The target is a SWIM-type domain-containing protein from a Porticoccaceae bacterium.

Target sequence: MSEINKVKVFRVQGAGPTPVTVKISRIGKALRIKCDCPAGAYMDPCVHWKSLFTGEDQNYLDITDEEILEIQDWLDDSDLDEALQNLLYFEGHEKNMHENLARQKRALRGRVIDILISEPQL

Starting antibody Fv, numbered sequentially along each chain: VH: QVQLQETGGGLVQPGGSMKISCVTSGFRVKFHSMSWVRQSPGKGLEWVAEIRIKINDYTTYYAPSVKGRFTVSRDDSQNMVYLQMNNLRAEDTGIYYCAQTDNHLRYFPYWGQGTTVTVSS VL: DIVLTQTPLTLPVSPGQRATISCRASQSVLKDNQNYLNWYQQKPGQPPKLLVHAADILDSGVPARFSGSGSGTDFTLTIHPVEPEDFATYYCQQGYDYPLTFGGGTKLEIK

Predicted starting complex, target first:
Amino acid sequence: MSEINKVKVFRVQGAGPTPVTVKISRIGKALRIKCDCPAGAYMDPCVHWKSLFTGEDQNYLDITDEEILEIQDWLDDSDLDEALQNLLYFEGHEKNMHENLARQKRALRGRVIDILISEPQL
Amino acid sequence: QVQLQETGGGLVQPGGSMKISCVTSGFRVKFHSMSWVRQSPGKGLEWVAEIRIKINDYTTYYAPSVKGRFTVSRDDSQNMVYLQMNNLRAEDTGIYYCAQTDNHLRYFPYWGQGTTVTVSS
Amino acid sequence: DIVLTQTPLTLPVSPGQRATISCRASQSVLKDNQNYLNWYQQKPGQPPKLLVHAADILDSGVPARFSGSGSGTDFTLTIHPVEPEDFATYYCQQGYDYPLTFGGGTKLEIK
């Protein structure tokens, strides 16, 4: 069995009309991940592959549950491991703050709308 | 598919010790804080312990009812969480759930099926 | 310790009606405009299932007939219309401060 030179290619049905393609390779300690989505074109980490490590639901194509578990293990002791863990932790906090701000904005917008549609009191 | 499965429950005498385990799949436990929550007919749901992730220095927290007697630990490479329970008392009897814990808001999105611990003479 | 008091203890309702369950915290669970109050459903022989986190955010796959509201110390879970599968016990839980704590539960029963 070859133990360190592994590659997997699969697709993810995201928000867009067509699936995106993700390629993941582990060569020694080097873990490299590329997605052909718009964010991936700029080498930005995207939800299409980060979800493999967080457990968030995605519509994965061309990959089995056993292969997903194997890829999750490729992270261990890789050069990406600690950096990805730190990024995902920070992004969790950022997501919560964003949801909180969005809720506040919706409430304020609703109050303005309620005033605008109300009948003036005499 | 996120799954959590507890094992190691059973009958133990007061003053005894027991270690229960939780194995997870469908997510990497290394990215998540993990908790033990117990349930009994007399006391309902009670959060027991939490272990944080590496970025939080694996810090542990305990309910006052178990502090000093219970130790939570994790093995991230094996996707395992453990609860060592010492000096067990009758009031520790219940179903023990392993639960994924949100790192920031500390709610429990995923639970195991539970393992029963009975402390009786 | 933050004590969560749920009312009522038992709530008889008929299918199709509105159910309103209250959770009151002994101190505020609001920080930085974020409510650390969550709701769970539990059926006999099953673990609790998350319904709502952060007072009003429905978990994925939870039907829209469930909603959470409230802030600070007073929170409400509303089910409208109640369906036959909704008869269960409901718990609130705070994630604001250790020890994390649960309410005593509200059993939703067929009337």
């Amino acid at each position: 069995m070859s133990e360190i030179n592994k590659v997997k290619v699969f697709r993810v049905q995201g928000a867009g009309p067509t699936p995106v393609t993700v390629k993941i390779s582990r060569i020694g300690k080097a873990l490299r991940i590329k997605c052909d989505c718009p964010a991936g074109a700029y080498m930005d980490p995207c939800v299409h592959w980060k979800s493999l490590f967080t457990g968030e639901d995605q519509n994965y194509l061309d990959i089995t549950d056993e292969e997903i578990l194997e890829i999750q293990d490729w992270l261990d002791d890789s050069d990406l491991d600690e950096a990805l863990q730190n990024l995902l932790y920070f992004e969790g906090h950022e997501k919560n703050m964003h949801e909180n701000l969005a809720r506040q904005k919706r409430a304020l917008r609703g109050r303005v709308i309620d005033i605008l549609i109300s009948e003036p009191q005499l | 598919q996120v799954q959590l499965q507890e094992t190691g429950g059973g009958l133990v005498q007061p003053g005894g010790s027991m270690k229960i385990s939780c194995v997870t799949s469908g997510f990497r436990v290394k990215f998540h804080s993990m908790s033990w929550v117990r349930q009994s007919p007399g006391k309902g749901l009670e959060w027991v312990a939490e272990i944080r992730i590496k970025i939080n220095d694996y810090t542990t927290y305990y309910a006052p009812s178990v502090k000093g007697r219970f130790t939570v630990s994790r093995d991230d490479s094996q996707n395992m969480v453990y609860l060592q329970m010492n000096n067990l008392r009758a009031e520790d009897t219940g179903i023990y759930y392993c639960a994924q814990t949100d790192n920031h808001l500390r709610y429990f999105p995923y639970w195991g099926q539970g393992t029963t611990v009975t402390v009786s003479s | 310790d933050i004590v969560l008091t749920q009312t009522p203890l038992t709530l008889p309702v008929s299918p199709g009606q509105r159910a309103t369950i209250s959770c009151r915290a002994s101190q505020s669970v609001l920080k930085d405009n974020q409510n650390y109050l969550n709701w769970y459903q539990q059926k006999p022989g099953q673990p609790p299932k998350l319904l709502v986190h952060a007072a009003d955010i429905l978990d994925s796959g939870v039907p829209a007939r469930f909603s959470g509201s409230g802030s600070g110390t007073d929170f409400t879970l509303t089910i409208h219309p109640v369906e036959p599968e909704d008869f269960a016990t409901y718990y609130c839980q705070q994630g604001y401060d250790y020890p994390l704590t649960f309410g005593g539960g509200t059993k939703l029963e067929i009337k």

Every structure and outcome here is a computed prediction, not a measurement.

## Candidate 1

Problem: What do heavy-chain R28L and I55L do to the starting design?

Solution: The candidate scores about level, so the start remains the incumbent. Heavy-chain Leu28 still touches target Gln72 but trades arginine's salt bridges with target Asp73 and Asp76 for packing and a backbone hydrogen bond with target Phe53. Heavy-chain Leu55 keeps target Tyr89 and loses Asn86. These and other shifts may cancel out.

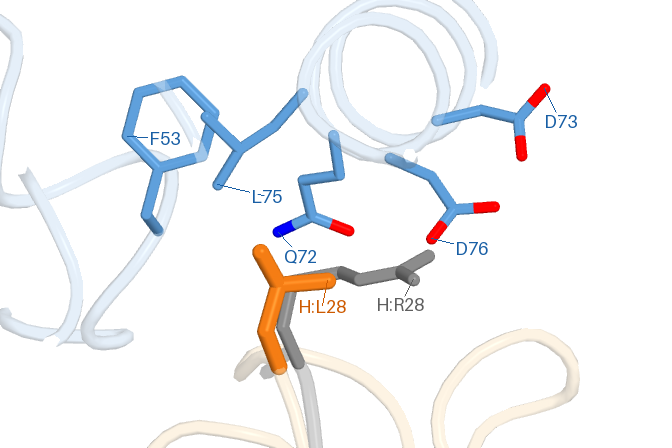
Heavy-chain R28L, with the old side chain gray, the new one orange, and target residues including Phe53, Gln72, Asp73 and Asp76 blue. These views use one predicted model apiece and draw its polar contacts as dashes; the text counts only contacts that most of the models share.

## Candidate 2

Problem: How do heavy-chain I55G and L105F fare?

Solution: They bring a large predicted loss. In the incumbent, heavy-chain Ile55 rests against target Asn86 and Tyr89, and heavy-chain Leu105 against target Asn96. Glycine removes a side chain and phenylalanine adds bulk, but the candidate cannot be placed reliably, so its contacts are unknown.

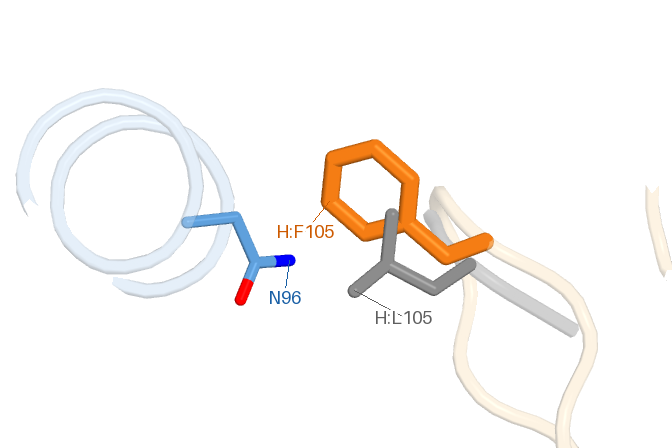
Heavy-chain L105F beside target Asn96.

## Candidate 3

Problem: What follows from heavy-chain F31I with light-chain N33Y?

Solution: The candidate is predicted to bind far more weakly, with no dependable pose. Heavy-chain Phe31 normally nestles among target Phe53, Leu75, Leu84, Gln85 and Leu88, while light-chain Asn33 hydrogen-bonds to target Asn100 and Gln104. Isoleucine may fit that largely hydrophobic pocket poorly, or tyrosine may crowd the polar site.

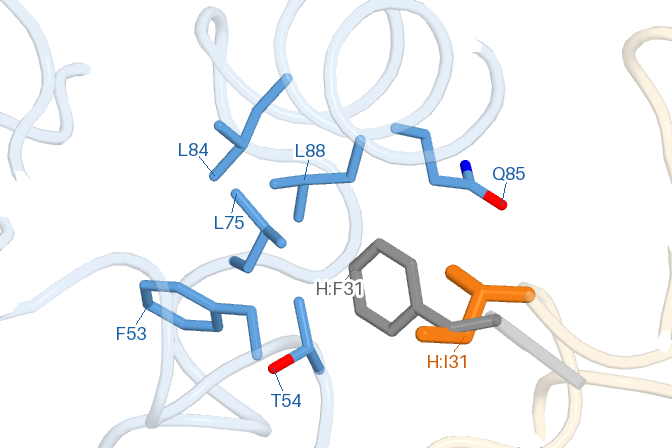
Heavy-chain F31I among target Phe53, Leu75, Leu84 and Leu88.

## Candidate 4

Problem: What about the polar substitutions heavy-chain F31S and L105N?

Solution: This pair scores below the incumbent. Its placement is uncertain, but serine probably cannot replace a ring among target Phe53 and the nearby leucines. Losing leucine's contact with target Asn96 may also contribute.

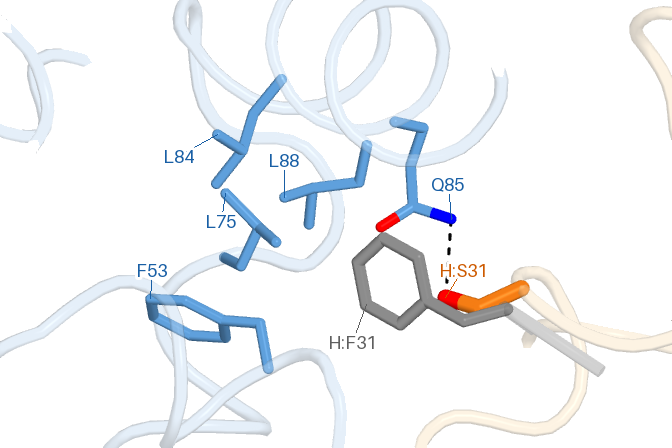
Heavy-chain F31S with target Phe53, Leu75, Leu84 and Leu88.

## Candidate 5

Problem: Do heavy-chain I55F and light-chain N33L help or hurt?

Solution: The candidate is expected to be a weaker binder. Leucine cannot make asparagine's side-chain hydrogen bond to target Gln104, and phenylalanine may fit differently from isoleucine against target Asn86 and Tyr89. Without a trustworthy pose, both explanations remain inferences.

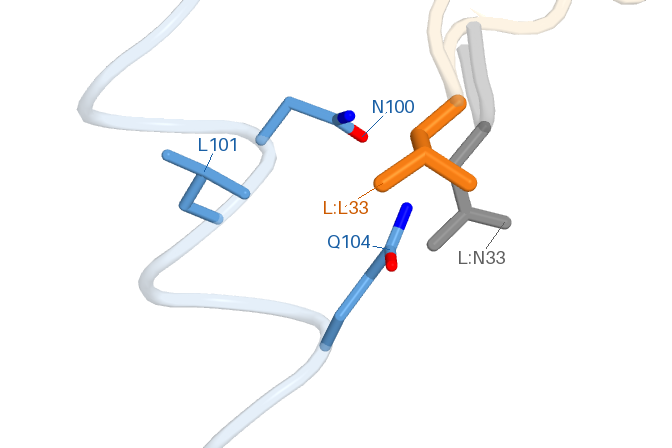
Light-chain N33L near target Asn100, Leu101 and Gln104.

## Candidate 6

Problem: What happens when heavy-chain I55F and L105F come together?

Solution: The candidate scores far below the incumbent. It has no settled placement to show what replaces the packing against target Asn86, Tyr89 and Asn96. Both candidates containing L105F show large losses, which casts suspicion on that ring, although each also alters heavy-chain Ile55.

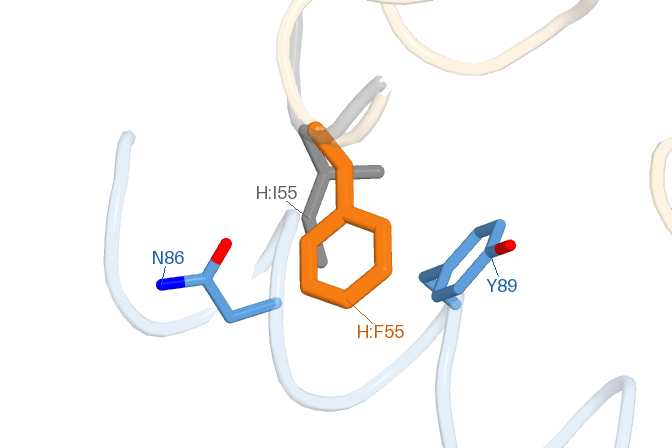
Heavy-chain I55F, laid onto the earlier design's pose, beside target Asn86 and Tyr89.

## Candidate 7

Problem: Where do heavy-chain K30Y and I53L lead?

Solution: They lead to a predicted loss. Heavy-chain Lys30 forms salt bridges with target Asp76 and Asp81, which neutral tyrosine cannot reproduce, and heavy-chain Ile53 leans on target Tyr89. The new geometry is unresolved, so the missing charge is only a plausible cause.

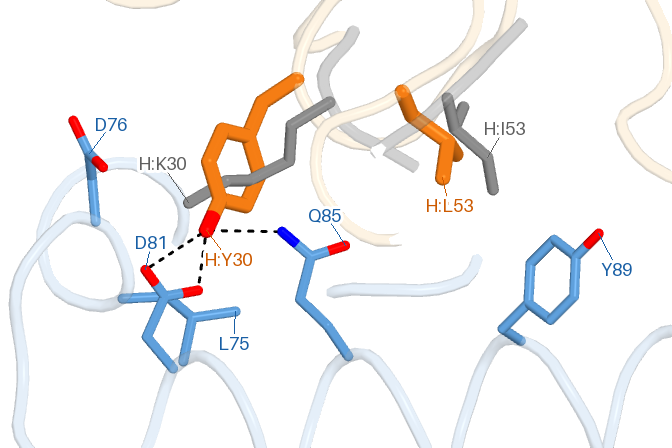
Heavy-chain K30Y and I53L with target Asp76, Asp81 and Tyr89.

## Candidate 8

Problem: How does the interface respond to heavy-chain R28K and light-chain I57T?

Solution: The modelled interface improves, and this candidate becomes the incumbent. Heavy-chain Lys28 keeps the contact with target Gln72 and the salt bridges to Asp73 and Asp76, while adding packing and a backbone hydrogen bond with target Phe53. Light-chain Thr57 exchanges packing against target Glu99 for a hydrogen bond to Arg103, a plausible role for a hydroxyl on a charged surface.

Elsewhere, heavy-chain Lys30 and Ile55 gain packing with target Asp81 and Phe90 respectively, and heavy-chain His32 loses its hydrogen bond to target Thr54. Neither substitution can take sole credit.

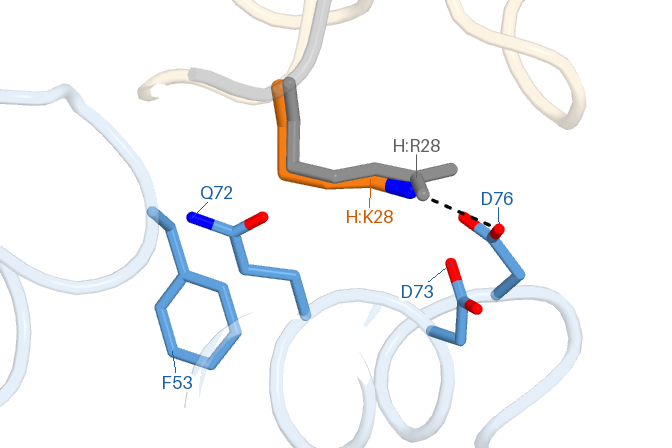
Heavy-chain R28K with target Phe53, Gln72, Asp73 and Asp76.

## Candidate 9

Problem: Heavy-chain K28Y and light-chain D56Q each remove a charge. With what effect?

Solution: The candidate is predicted to bind more tightly, and both substitutions carry forward. Heavy-chain Tyr28 gives up the salt bridges but retains the backbone bond to target Phe53, lies against target Phe53, Gln72, Leu75 and Asp76, and hydrogen-bonds to that aspartate. Light-chain Gln56 still touches target Arg103, without aspartate's salt bridge.

The ring's broader packing may outweigh these and other lost contacts, since exposed salt bridges often contribute little in water. The glutamine's share cannot be separated.

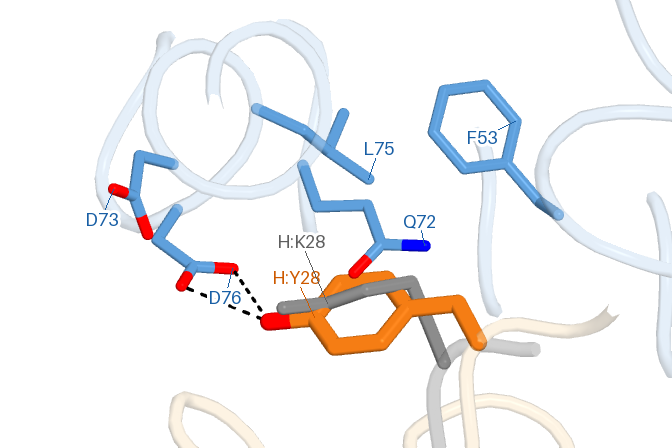
Heavy-chain K28Y with target Phe53, Gln72, Leu75 and Asp76.

## Candidate 10

Problem: What comes of heavy-chain F31Y and I55V?

Solution: The candidate is expected to be a much weaker binder, and no convincing pose emerges. Tyrosine's hydroxyl may be costly to bury among target Phe53 and the leucines, while valine shortens a side chain that touches target Tyr89 and Phe90 in the incumbent. Chemically similar residues need not be interchangeable.

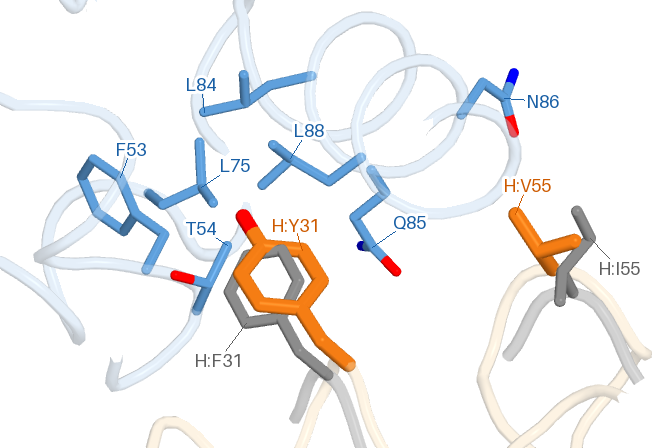
Heavy-chain F31Y and I55V with target Phe53, Leu75, Leu84, Asn86 and Leu88.

## Candidate 11

Problem: How do heavy-chain F27L and K54S compare with the incumbent?

Solution: They score below it. Before and after, heavy-chain position 27 only grazes target Leu52 through Gly55 and Gln72, and heavy-chain position 54 merely brushes target Gln85. The contacts do not explain this loss.

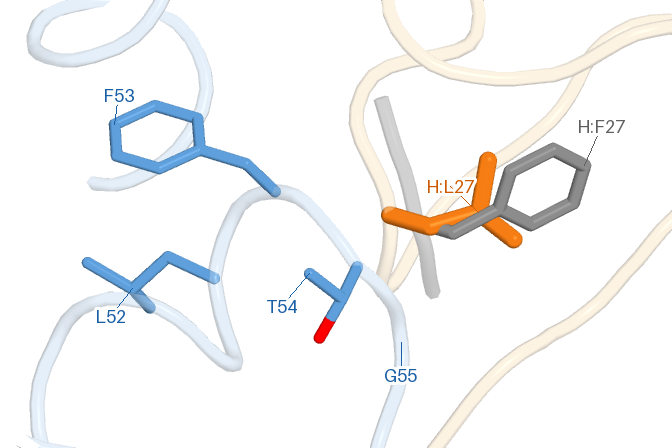
Heavy-chain F27L near target Leu52, Phe53, Thr54 and Gly55.

## Candidate 12

Problem: What if heavy-chain L105N accompanies light-chain H53L?

Solution: The modelled interface deteriorates. Heavy-chain Asn105 replaces packing against target Asn96 with a hydrogen bond, but light-chain Leu53, in the framework, loses histidine's hydrogen bond to target Glu99. Light-chain Asn33 also loses its backbone bond to target Asn100. The new bond apparently fails to compensate.

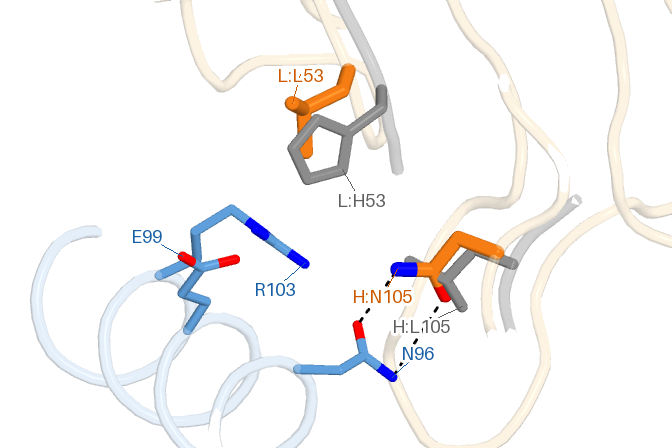
Heavy-chain L105N and light-chain H53L with target Asn96, Glu99 and Arg103.

## Candidate 13

Problem: What should we expect from heavy-chain G26S and F27A?

Solution: The predicted loss is large, and the binding geometry is unclear. The original residues make only glancing contact around target Gly55, so direct interactions explain little. Glycine's flexibility and phenylalanine's bulk may instead shape the loop that presents heavy-chain Tyr28, Lys30 and Phe31.

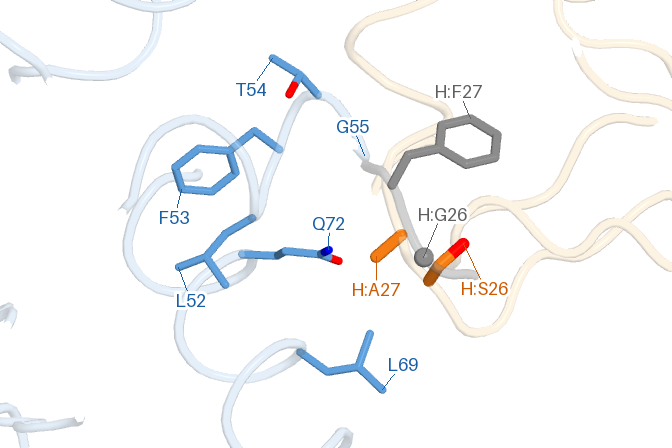
Heavy-chain G26S and F27A, laid onto the earlier design's pose, near target Leu52 through Gly55 and Gln72.

## Candidate 14

Problem: Which way do heavy-chain H32W and R52L move the prediction?

Solution: They give a predicted gain and join the incumbent. Heavy-chain Trp32 touches target Thr54 and hydrogen-bonds to its backbone, as histidine does in the preceding incumbent. Heavy-chain Leu52 drops arginine's faint contact with target Tyr89. The contacts leave the gain unexplained, though a larger ring or altered loop packing might contribute.

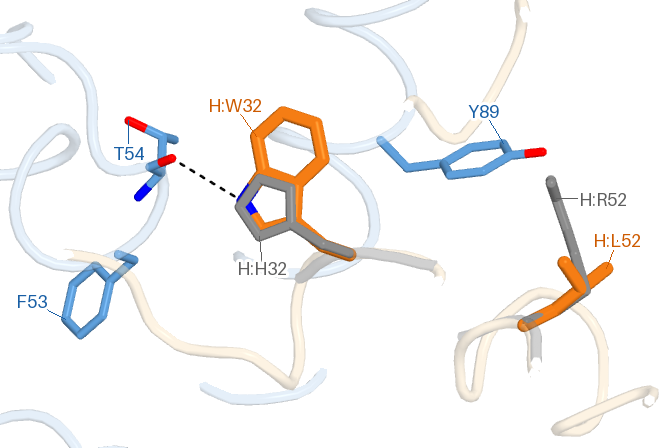
Heavy-chain H32W and R52L with target Phe53, Thr54 and Tyr89.

## Candidate 15

Problem: What results from heavy-chain F31W with light-chain Q34E?

Solution: The candidate is predicted to bind far more weakly, so the incumbent stays. Tryptophan may overfill the pocket that holds heavy-chain Phe31. Light-chain Gln34 hydrogen-bonds to target Arg103, and glutamate could in principle pair with that charge, but there is no reliable pose to show it.

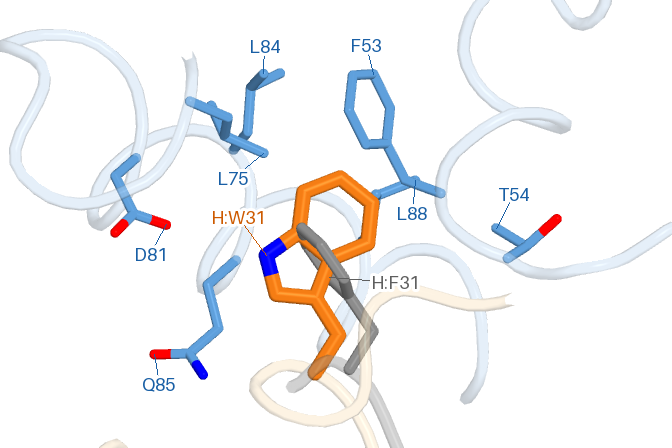
Heavy-chain F31W among target Phe53, Leu75, Leu84 and Leu88.

## What the target wants

The best design is candidate 14: VH: QVQLQETGGGLVQPGGSMKISCVTSGFYVKFWSMSWVRQSPGKGLEWVAEILIKINDYTTYYAPSVKGRFTVSRDDSQNMVYLQMNNLRAEDTGIYYCAQTDNHLRYFPYWGQGTTVTVSS VL: DIVLTQTPLTLPVSPGQRATISCRASQSVLKDNQNYLNWYQQKPGQPPKLLVHAAQTLDSGVPARFSGSGSGTDFTLTIHPVEPEDFATYYCQQGYDYPLTFGGGTKLEIK

It carries heavy-chain R28Y, H32W and R52L with light-chain D56Q and I57T. It scores far above the start, and its interface is modelled with moderate confidence.

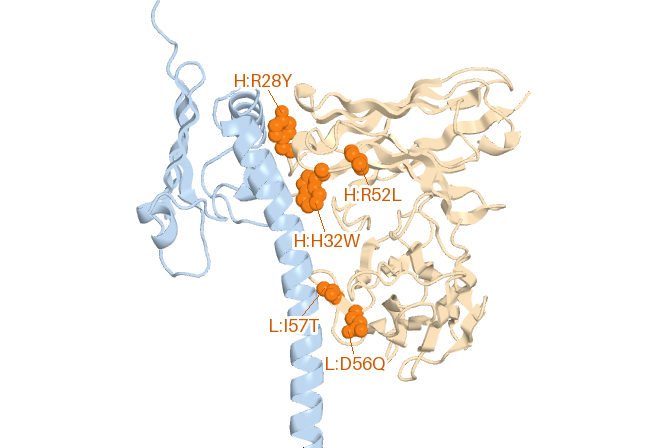
The final complex, with the target pale blue, the binder pale orange, and side chains that differ from the start as orange spheres.

The predictions favor phenylalanine at heavy-chain position 31, in the target's hydrophobic pocket. Around it they favor heavy-chain Tyr28 for packing and hydrogen bonding, a positive Lys30 facing the target's aspartates, and Trp32 against target Thr54, tested only alongside heavy-chain Leu52. Heavy-chain Ile53, Ile55, Asn56, Asn103 and His104 gather around target Tyr89, and heavy-chain Leu105 meets target Asn96.

On the light chain, the predictions favor polar side chains: Asn33 toward target Asn100 and Gln104, His53 toward target Glu99, and Gln34, Gln56 and Thr57 around target Arg103.

They disfavor replacing heavy-chain Phe31, shrinking heavy-chain Phe27, putting phenylalanine at heavy-chain positions 55 or 105, and swapping light-chain Asn33 or His53 for leucine. Because every substitution comes with a partner, each of these preferences remains an inference.